# Designing a nanobody against a type-4 uracil-DNA glycosylase

The target is a type-4 uracil-DNA glycosylase from a Candidatus Bathyarchaeota archaeon, a member of an enzyme family that removes uracil from DNA.

Target sequence: MTEKLTKFKELNREIRGCRKCRLWLTRTHALPGEGNTSSKLILIAQAPGYTEDREGKMFIGPSGKKLDELFARVHIDREEIFMTNILRCMLPNYRRPRQDEINACTPYLDKEIELIHPKIIGTLGFVSARYIFKKYGIESELKFPYVCGKIFTVKDKKIIPLRHPAALLYNDSLQKEMIKNYGKLRKLLDSV

The binder is a 125-residue nanobody, numbered sequentially along its chain rather than by an antibody scheme.

Starting sequence: QVQLVETGGGLVQAGGSLRLSCAASGRSISNYVMAWFRQAPGTEREFVALISVGGETLYADSVKGRFVISRDNDKNMAYLQMNSLKSEDTAIYYCGALRLVKTDEYTESSVYNYWGQGTQVTVSS

In silico complex, binder last:
């Protein structure tokens, strides 16, 4: 067993028992990131939904099914990438996350990024994009649908903000735009 | 609204056990954090235990290992099993319910939305 895999087991144990913010009071499960820990790509979304919280698995609810449809159209396999969230605990009543909850939980994300050392970071939705732009010092105005699909180069990393797959639950007309922008993930993966 | 009624208090010898019940009515407690607090004469109401919406528990250090909080959402009940009782456990015990967890001060009595009238527990030596 490699040192990286041992560190991931330790990190995931800490995540599953975490009580550093109030969200443990209303969650069923705290959810670590999932996927290929040697991946060149990390996708970062906001938080587990109701289905993910109940079942203890990432990206299996309605938004996760839309994500799978996008992946199929752009030829990405879940097994080749790592997927995680800003928050590892469900937000009750679908409320927006609070900054102190983000501050308490993002050290886990930073550790996942450090251990994987990805070349490509994709953000799914506004909350993850805002954190990653701040983390990497990207000074572009984060005007959310406008920035989706743009590729930012910071040192040895490519950062691409994307619409969250939940947008397709509201508005099917976004499908063509989103396939185009998610296709840029495939192109980036092929070029590294 | 939620009405809470505690039962099960009484007189018990040190080292004994007692089980408190909290019956809720008006609304389901399934989305509430349920807690027990206690108050001895001349003191503030102090935190004893809570049980989260998902069933995780937290205990005050003074009762950890001796008290067990539980809930039965189907019966709209919360419980406090008190074992190895000591004279310092003598107090009025209150059941509280918290609906919207907005702060990290969830062991402070002031953040709870609903309270019962309390039940007396007296531990004799």
């Amino acid at each position: 067993m490699t040192e990286k895999l041992t560190k991931f087991k330790e990190l995931n144990r800490e995540i599953r028992g975490c009580r550093k913010c109030r969200l443990w009071l209303t969650r069923t499960h705290a959810l670590p990131g999932e996927g290929n820990t040697s991946s060149k790509l990390i996708l970062i979304a906001q938080a587990p939904g109701y289905t993910e919280d109940r079942e203890g698995k990432m990206f299996i609810g309605p938004s996760g099914k839309k994500l799978d449809e996008l992946f199929a159209r752009v030829h990405i396999d879940r097994e080749e990438i790592f997927m995680t969230n800003i928050l590892r605990c469900m937000l009750p009543n679908y409320r927006r996350p609070r900054q102190d909850e983000i501050n308490a939980c993002t050290p886990y994300l930073d550790k996942e990024i450090e251990l994987i050392h990805p070349k490509i970071i994709g953000t799914l939705g506004f909350v993850s994009a805002r954190y990653i732009f701040k983390k990497y010092g990207i000074e572009s105005e984060l005007k959310f649908p406008y920035v989706c699909g743009k590729i930012f180069t910071v040192k040895d990393k490519k950062i691409i903000p994307l619409r969250h797959p939940a947008a397709l639950l509201y508005n099917d007309s976004l499908q063509k735009e989103m396939i185009k922008n998610y296709g840029k993930l495939r192109k980036l993966l092929d070029s590294v | 609204q939620v009405q809470l009624v505690e039962t099960g208090g009484g007189l018990v010898q040190a080292g004994g056990s007692l089980r408190l019940s909290c019956a809720a009515s008006g609304r389901s407690i399934s989305n509430y954090v349920m807690a027990w607090f206690r108050q001895a004469p001349g003191t503030e109401r102090e935190f004893v235990a809570l049980i989260s919406v998902g069933g995780e528990t937290l205990y005050a250090d003074s009762v950890k290992g001796r008290f067990v909080i539980s809930r039965d959402n189907d019966k709209n009940m919360a419980y406090l099993q008190m074992n190895s009782l000591k004279s310092e456990d003598t107090a009025i015990y209150y059941c509280g319910a918290l609906r919207l967890v907005k702060t990290d001060e969830y062991t402070e009595s002031s953040v709870y939305n609903y309270w019962g009238q309390g039940t007396q527990v007296t531990v004799s030596s």

The target site combines helical residues Arg22, Trp24, Leu25, Thr26 and Asp100 with loop residues Arg19, Lys20, Cys21, Arg27, Arg95 and Arg98. Every structure and binding outcome here comes from computation, not experiment.

Edits always name binder residues. Each design is built on, and compared with, the best so far, called the reference.

## 1. K102T and D104N

In CDR3, the backbone of Lys102 hydrogen-bonds to the target's Arg22 and Arg98. Asp104 forms a salt bridge with Arg22 and bonds to its backbone, but lies near the target's negative Asp100.

Predicted binding with these edits improves, and both enter the reference. Thr102 keeps the backbone bond to Arg22, while Asn104 packs against that arginine and hydrogen-bonds to its side chain and backbone. Neutral residues may relieve repulsion from Asp100 and the nearby arginines, though neither edit is tested alone.

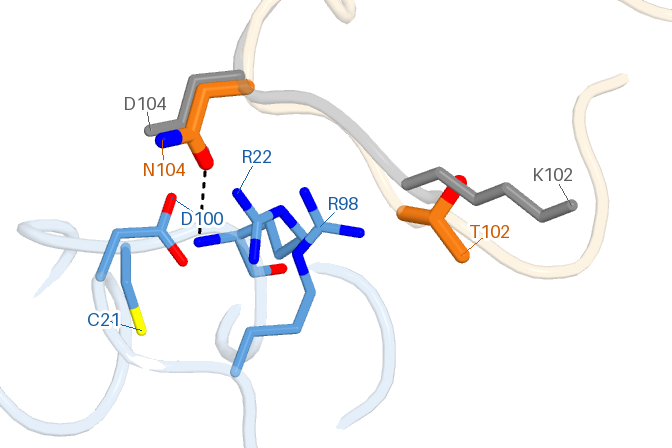
D104N and K102T near target Arg22, Arg98 and Asp100, with old side chains gray, new ones orange and target residues blue. Each close-up shows one of several predicted models, with close polar atoms joined by dashes; the text counts only contacts that most of the models share.

## 2. L100M, T103I and N104L

The binder's Leu100 and Thr103 only graze target Asn93 and Arg22, respectively, whereas Asn104 hydrogen-bonds to Arg22.

What follows for predicted binding is severe impairment. Met100 and Ile103 remain marginal. Leu104 still packs against Arg22, but its hydrocarbon side chain cannot replace the amide's hydrogen bonds, the likeliest cost.

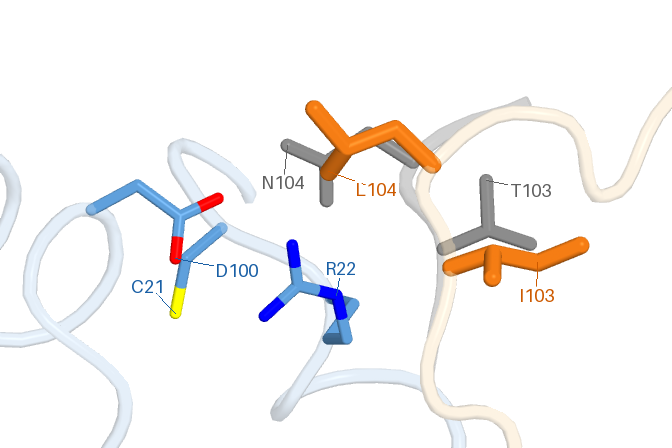
N104L and T103I beside target Cys21, Arg22 and Asp100.

## 3. V101L, T102D and N104L

The binder's Val101 rests against target Arg22 and Leu25, while Thr102 and Asn104 both hydrogen-bond to Arg22.

The computed verdict is a much weaker binder. Asp102 keeps its backbone bond and gains a salt bridge to target Arg98. However, Leu101 only brushes Arg22, and Leu104 packs on Cys21 and Arg22 without hydrogen bonds. The new charge pair apparently cannot offset these losses.

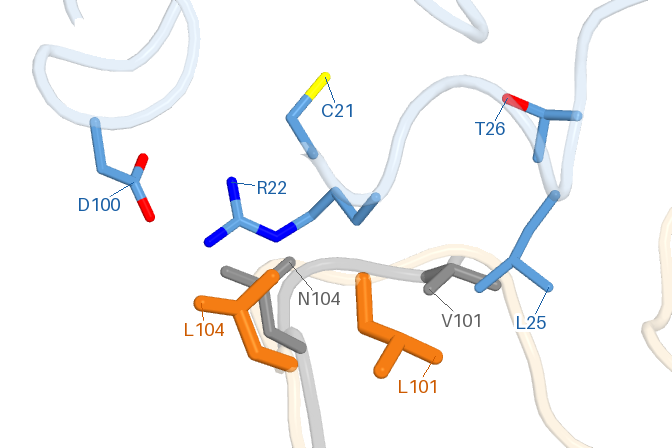
N104L and V101L with target Cys21, Arg22, Leu25, Thr26 and Asp100.

## 4. L50I and Y106F

Leu50 in CDR2 and Tyr106 in CDR3 both pack against the target's Trp24 and Leu25. The tyrosine also hydrogen-bonds to Trp24.

With this pair, predicted binding worsens sharply. Ile50, branched closer to the backbone, makes only faint contact. Phe106 preserves the packing but, lacking a hydroxyl, loses the hydrogen bond, and the binder's Thr102 also releases Arg22. Even conservative edits seem to disturb this fit.

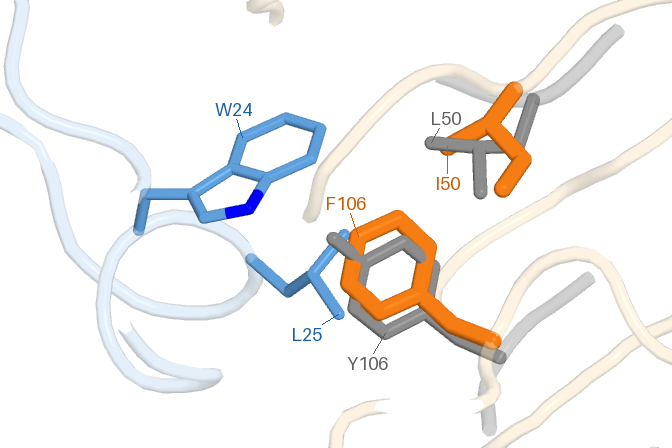
Y106F and L50I against target Trp24 and Leu25.

## 5. N104L and Y106F

The binder's Asn104 and Tyr106 supply hydrogen bonds to target Arg22 and Trp24, respectively.

The result is a large loss of predicted binding. Both replacements still pack against the target, but neither hydrogen-bonds. Elsewhere in the binder, Leu58 leaves Trp24 and Thr102 loses its bond to Arg22. The polar groups probably help position the loop in a way that packing alone cannot.

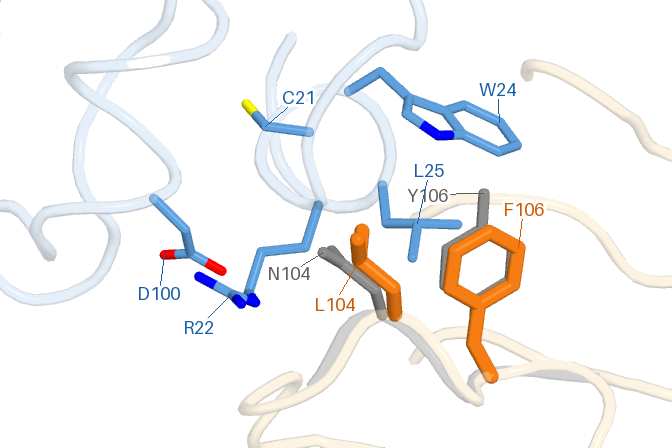
Y106F and N104L near target Cys21, Arg22, Trp24, Leu25 and Asp100.

## 6. V53I and G54L

In CDR2, Val53 makes a backbone-to-backbone hydrogen bond with target Leu25 and packs on Thr26. Gly54 lies at the fringe of Leu25 and Arg27.

This variant is judged a far poorer binder in the model, and its position on the target is uncertain. Extra bulk or the loss of glycine's flexibility might disrupt the close backbone approach, but no reliable contacts are available to check this.

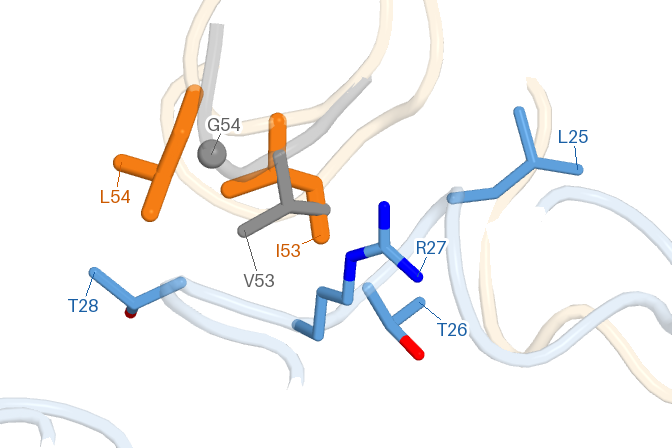
V53I and G54L near target Leu25, Thr26, Arg27 and Thr28.

## 7. S52H, T57K and L100I

The binder's small Ser52 sits against target Trp24 and Leu25. The backbone of Thr57 bonds to Arg19, and Leu100 grazes Asn93.

Expected binding falls steeply, and no dependable bound arrangement emerges. Histidine may crowd the serine's space, and lysine adds positive charge near Arg19, but both explanations are conjecture.

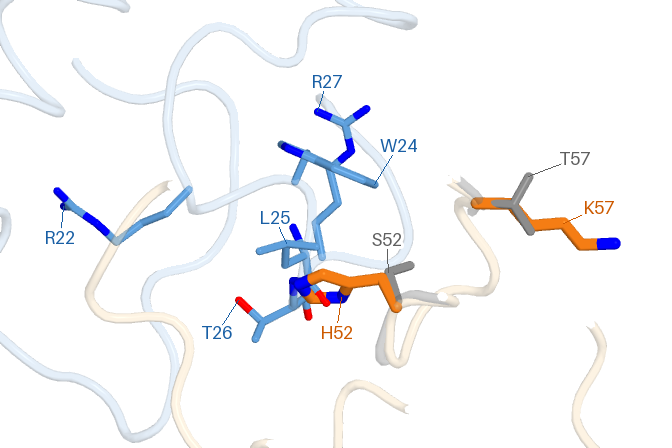
S52H and T57K laid onto the earlier design's pose, near target Arg22, Trp24, Leu25 and Arg27.

## 8. L58D, L100V and T103I

The binder's Leu58 packs on target Trp24, while Leu100 and Thr103 have only glancing contacts with Asn93 and Arg22.

The predicted consequence is impairment. Val100 gains packing on target Leu25 and Thr26, but Ile103 stays peripheral and Asp58 hardly reaches Arg19 or Trp24. The binder also loses Val101's contact with Leu25, Asn104's packing on Arg22 and Tyr106's bond to Trp24. A carboxylate is plausibly a poor substitute for leucine against an aromatic ring.

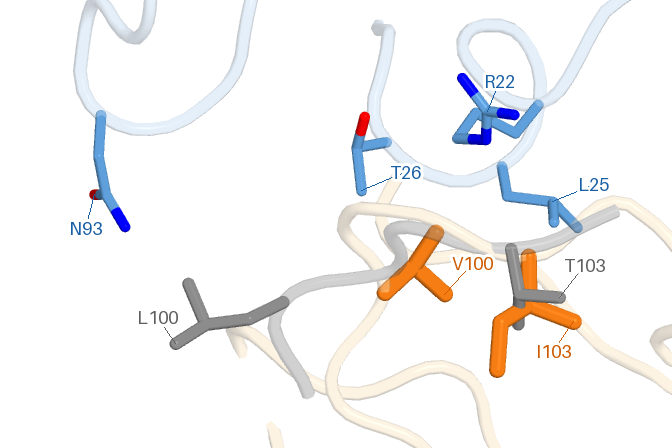
L100V and T103I with target Arg22, Leu25, Thr26 and Asn93.

## 9. T102Y, T103E and Y106L

In CDR3, Thr102 bonds through its backbone to target Arg22, and Thr103 skims the same residue. Tyr106 contacts Trp24 and Leu25.

The computed verdict is a greatly impaired binder, which the model cannot place with confidence. Losing the tyrosine's ring and hydroxyl is a plausible cause, although the other edits may contribute.

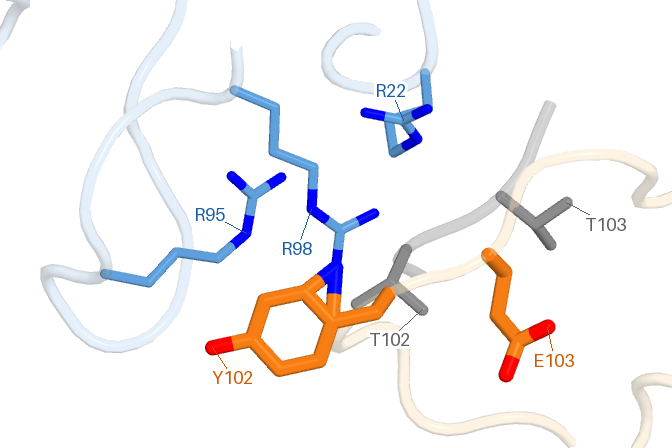
T102Y and T103E near target Arg22, Arg95 and Arg98.

## 10. E56I, T103D and Y106M

Glu56 in CDR2 forms salt bridges with target Arg19 and Arg27 and packs on Trp24. Thr103 brushes Arg22, and Tyr106 hydrogen-bonds to Trp24.

Predicted binding worsens greatly, leaving no trustworthy picture of the complex. Isoleucine cannot pair with arginines and methionine lacks tyrosine's hydroxyl, so both CDR2 and CDR3 may lose their hold.

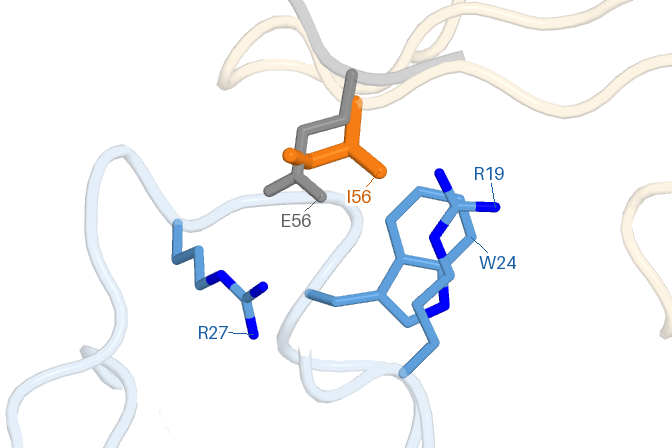
E56I beside target Arg19, Trp24 and Arg27.

## 11. R99K, Y112W and N113E

The binder's Arg99, Tyr112 and Asn113 all belong to CDR3, and none touches the target consistently.

What follows for predicted binding is enhancement, and the reference takes all three edits. The new residues make no steady contact either, while the backbone bond from the binder's Thr102 shifts from target Arg22 to Arg98. These contacts do not explain the gain, which might reflect loop shape or a less positive binder.

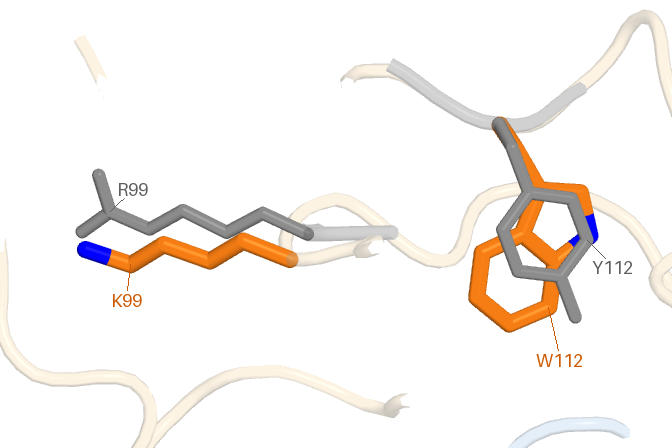
R99K and Y112W, with no target residue close enough to be drawn.

## 12. L50F and S52T

The binder's Leu50 and Ser52 both lie against target Trp24 and Leu25.

The model rates this variant a much weaker binder. Both larger residues keep those contacts, and the binder's Gly54 gains a backbone bond with target Arg27. Yet Leu58 loses Trp24, and Asn104 loses a hydrogen bond to Arg22. Added volume may shift the binder enough to loosen other contacts.

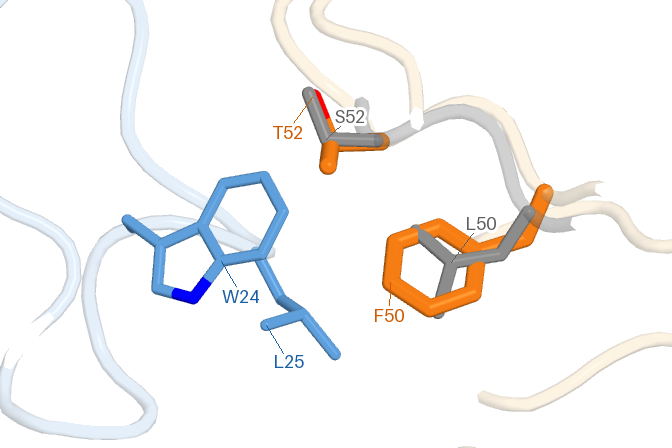
S52T and L50F against target Trp24 and Leu25.

## 13. S52G and E56G

The binder's Ser52 packs on target Trp24 and Leu25, and Glu56 bridges Arg19 and Arg27.

Modelled binding drops substantially. The glycines retain only faint contacts, and both salt bridges disappear. The binder's Gly54 again bonds to the backbone of Arg27, which seems little compensation for the missing side chains.

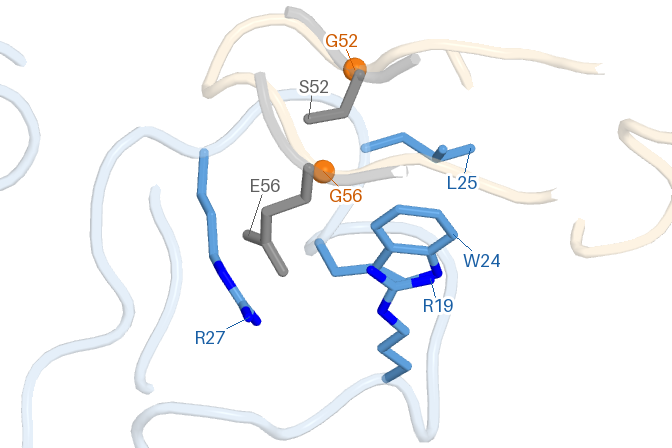
E56G and S52G near target Arg19, Trp24, Leu25 and Arg27.

## 14. L100N and E108R

In CDR3, Leu100 only just reaches target Asn93, and Glu108 has no consistent target contact.

The effect on predicted binding is a gain, and both edits join the reference. Neither new residue contacts the target steadily, so the interface offers no direct explanation. An effect on the loop is possible. Since E108R adds positive charge, a simple preference for a more negative binder does not fit.

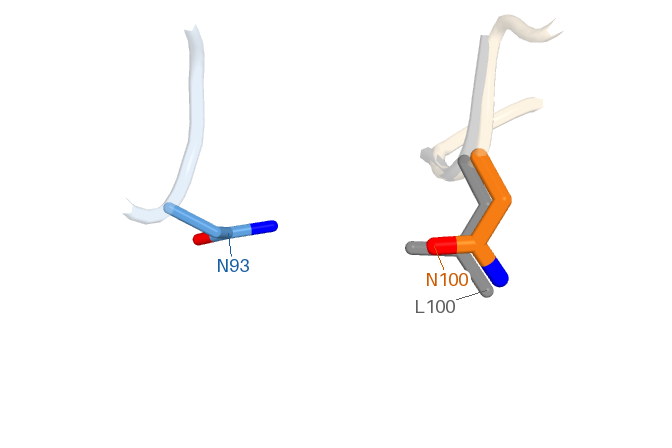
L100N near target Asn93.

## 15. S52T, E56M and T103I

The binder's Ser52 contacts target Trp24 and Leu25, Glu56 pairs with Arg19 and Arg27, and Thr103 grazes Arg22.

The computed verdict is a severely impaired binder. Thr52 and Ile103 keep similar contacts, while Met56 packs on target Gly17, Arg19 and Trp24 without salt bridges. The binder gains contacts from Gly54 to Arg27 and Val101 to Leu25, but Leu50 and Leu58 leave Trp24, and Asn104 leaves Cys21. Nonpolar packing apparently cannot replace glutamate's charge, though S52T may share the blame.

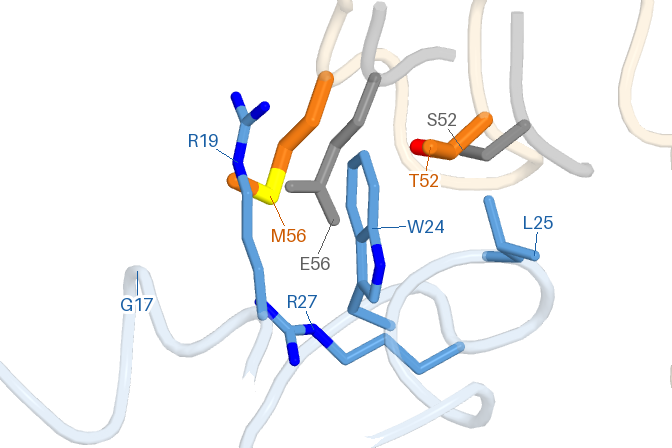
E56M and S52T with target Gly17, Arg19, Trp24, Leu25 and Arg27.

## 16. V33L and Y106D

Val33 in CDR1 packs on target Leu25, and Tyr106 covers both Trp24 and Leu25.

Predicted binding with these edits worsens markedly. Leu33 keeps its contact, but Asp106 scarcely reaches Leu25. The binder's Asn104 finds new hydrogen bonds to Trp24 and the Arg19 backbone, while Leu50 and Leu58 lose their packing. The tyrosine ring probably helps hold this hydrophobic cluster together.

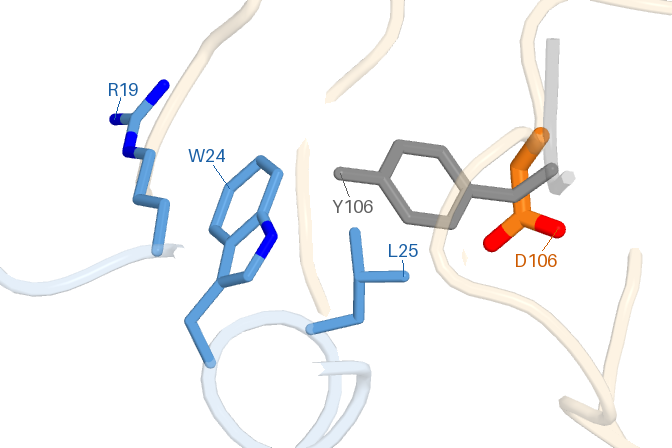
Y106D near target Arg19, Trp24 and Leu25.

## 17. S52W, T57W and N104Q

The binder's Ser52 lies against target Trp24 and Leu25, and Thr57's backbone bonds to Arg19. Asn104 packs on Cys21 and Arg22 and hydrogen-bonds to the latter.

A large predicted impairment follows, with the binding mode unresolved. The tryptophans may be too bulky, and glutamine may overreach asparagine's partners, but these effects cannot be separated.

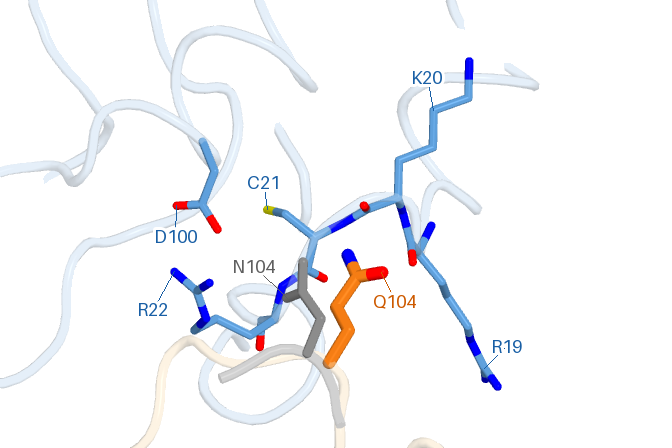
N104Q laid onto the earlier design's pose, near target Arg19, Cys21, Arg22 and Asp100.

## What the target wants from a binder

The best design overall is design 14, which carries R99K, L100N, K102T, D104N, E108R, Y112W and N113E. Its interface is modelled with confidence, and its predicted binding is far better than the starting nanobody's.

Final sequence: QVQLVETGGGLVQAGGSLRLSCAASGRSISNYVMAWFRQAPGTEREFVALISVGGETLYADSVKGRFVISRDNDKNMAYLQMNSLKSEDTAIYYCGALKNVTTNEYTRSSVWEYWGQGTQVTVSS

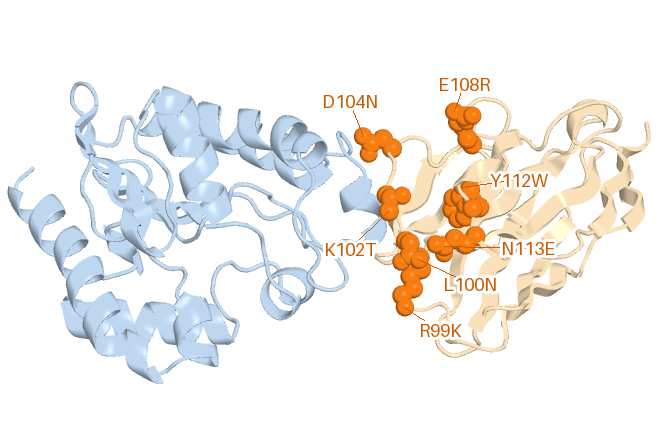
The final complex, with the target pale blue, the binder pale orange and side chains that differ from the start as orange spheres.

The predictions favor a closely fitted cluster around the target's Trp24 and Leu25. The binder supplies it through nonpolar Val33, Leu50 and Leu58, a small Ser52, and Tyr106, which offers both a ring and a hydrogen bond.

Around this cluster, they favor an acidic Glu56 facing target Arg19 and Arg27. Target Arg22 is met by the binder's compact Val101 and by Asn104, a neutral amide that hydrogen-bonds without placing negative charge near target Asp100. The binder's Val53, Thr57 and Thr102 add backbone bonds to Leu25, Arg19 and Arg22, respectively.

The predictions argue against adding bulk in CDR2, stripping the side chain from Ser52, or making positions 56, 104 and 106 purely nonpolar. Because edits always come in groups, these preferences remain inferences. All the favored edits lie in CDR3, mostly outside steady contact with the target, which suggests preserving the central contacts and varying the loop around them.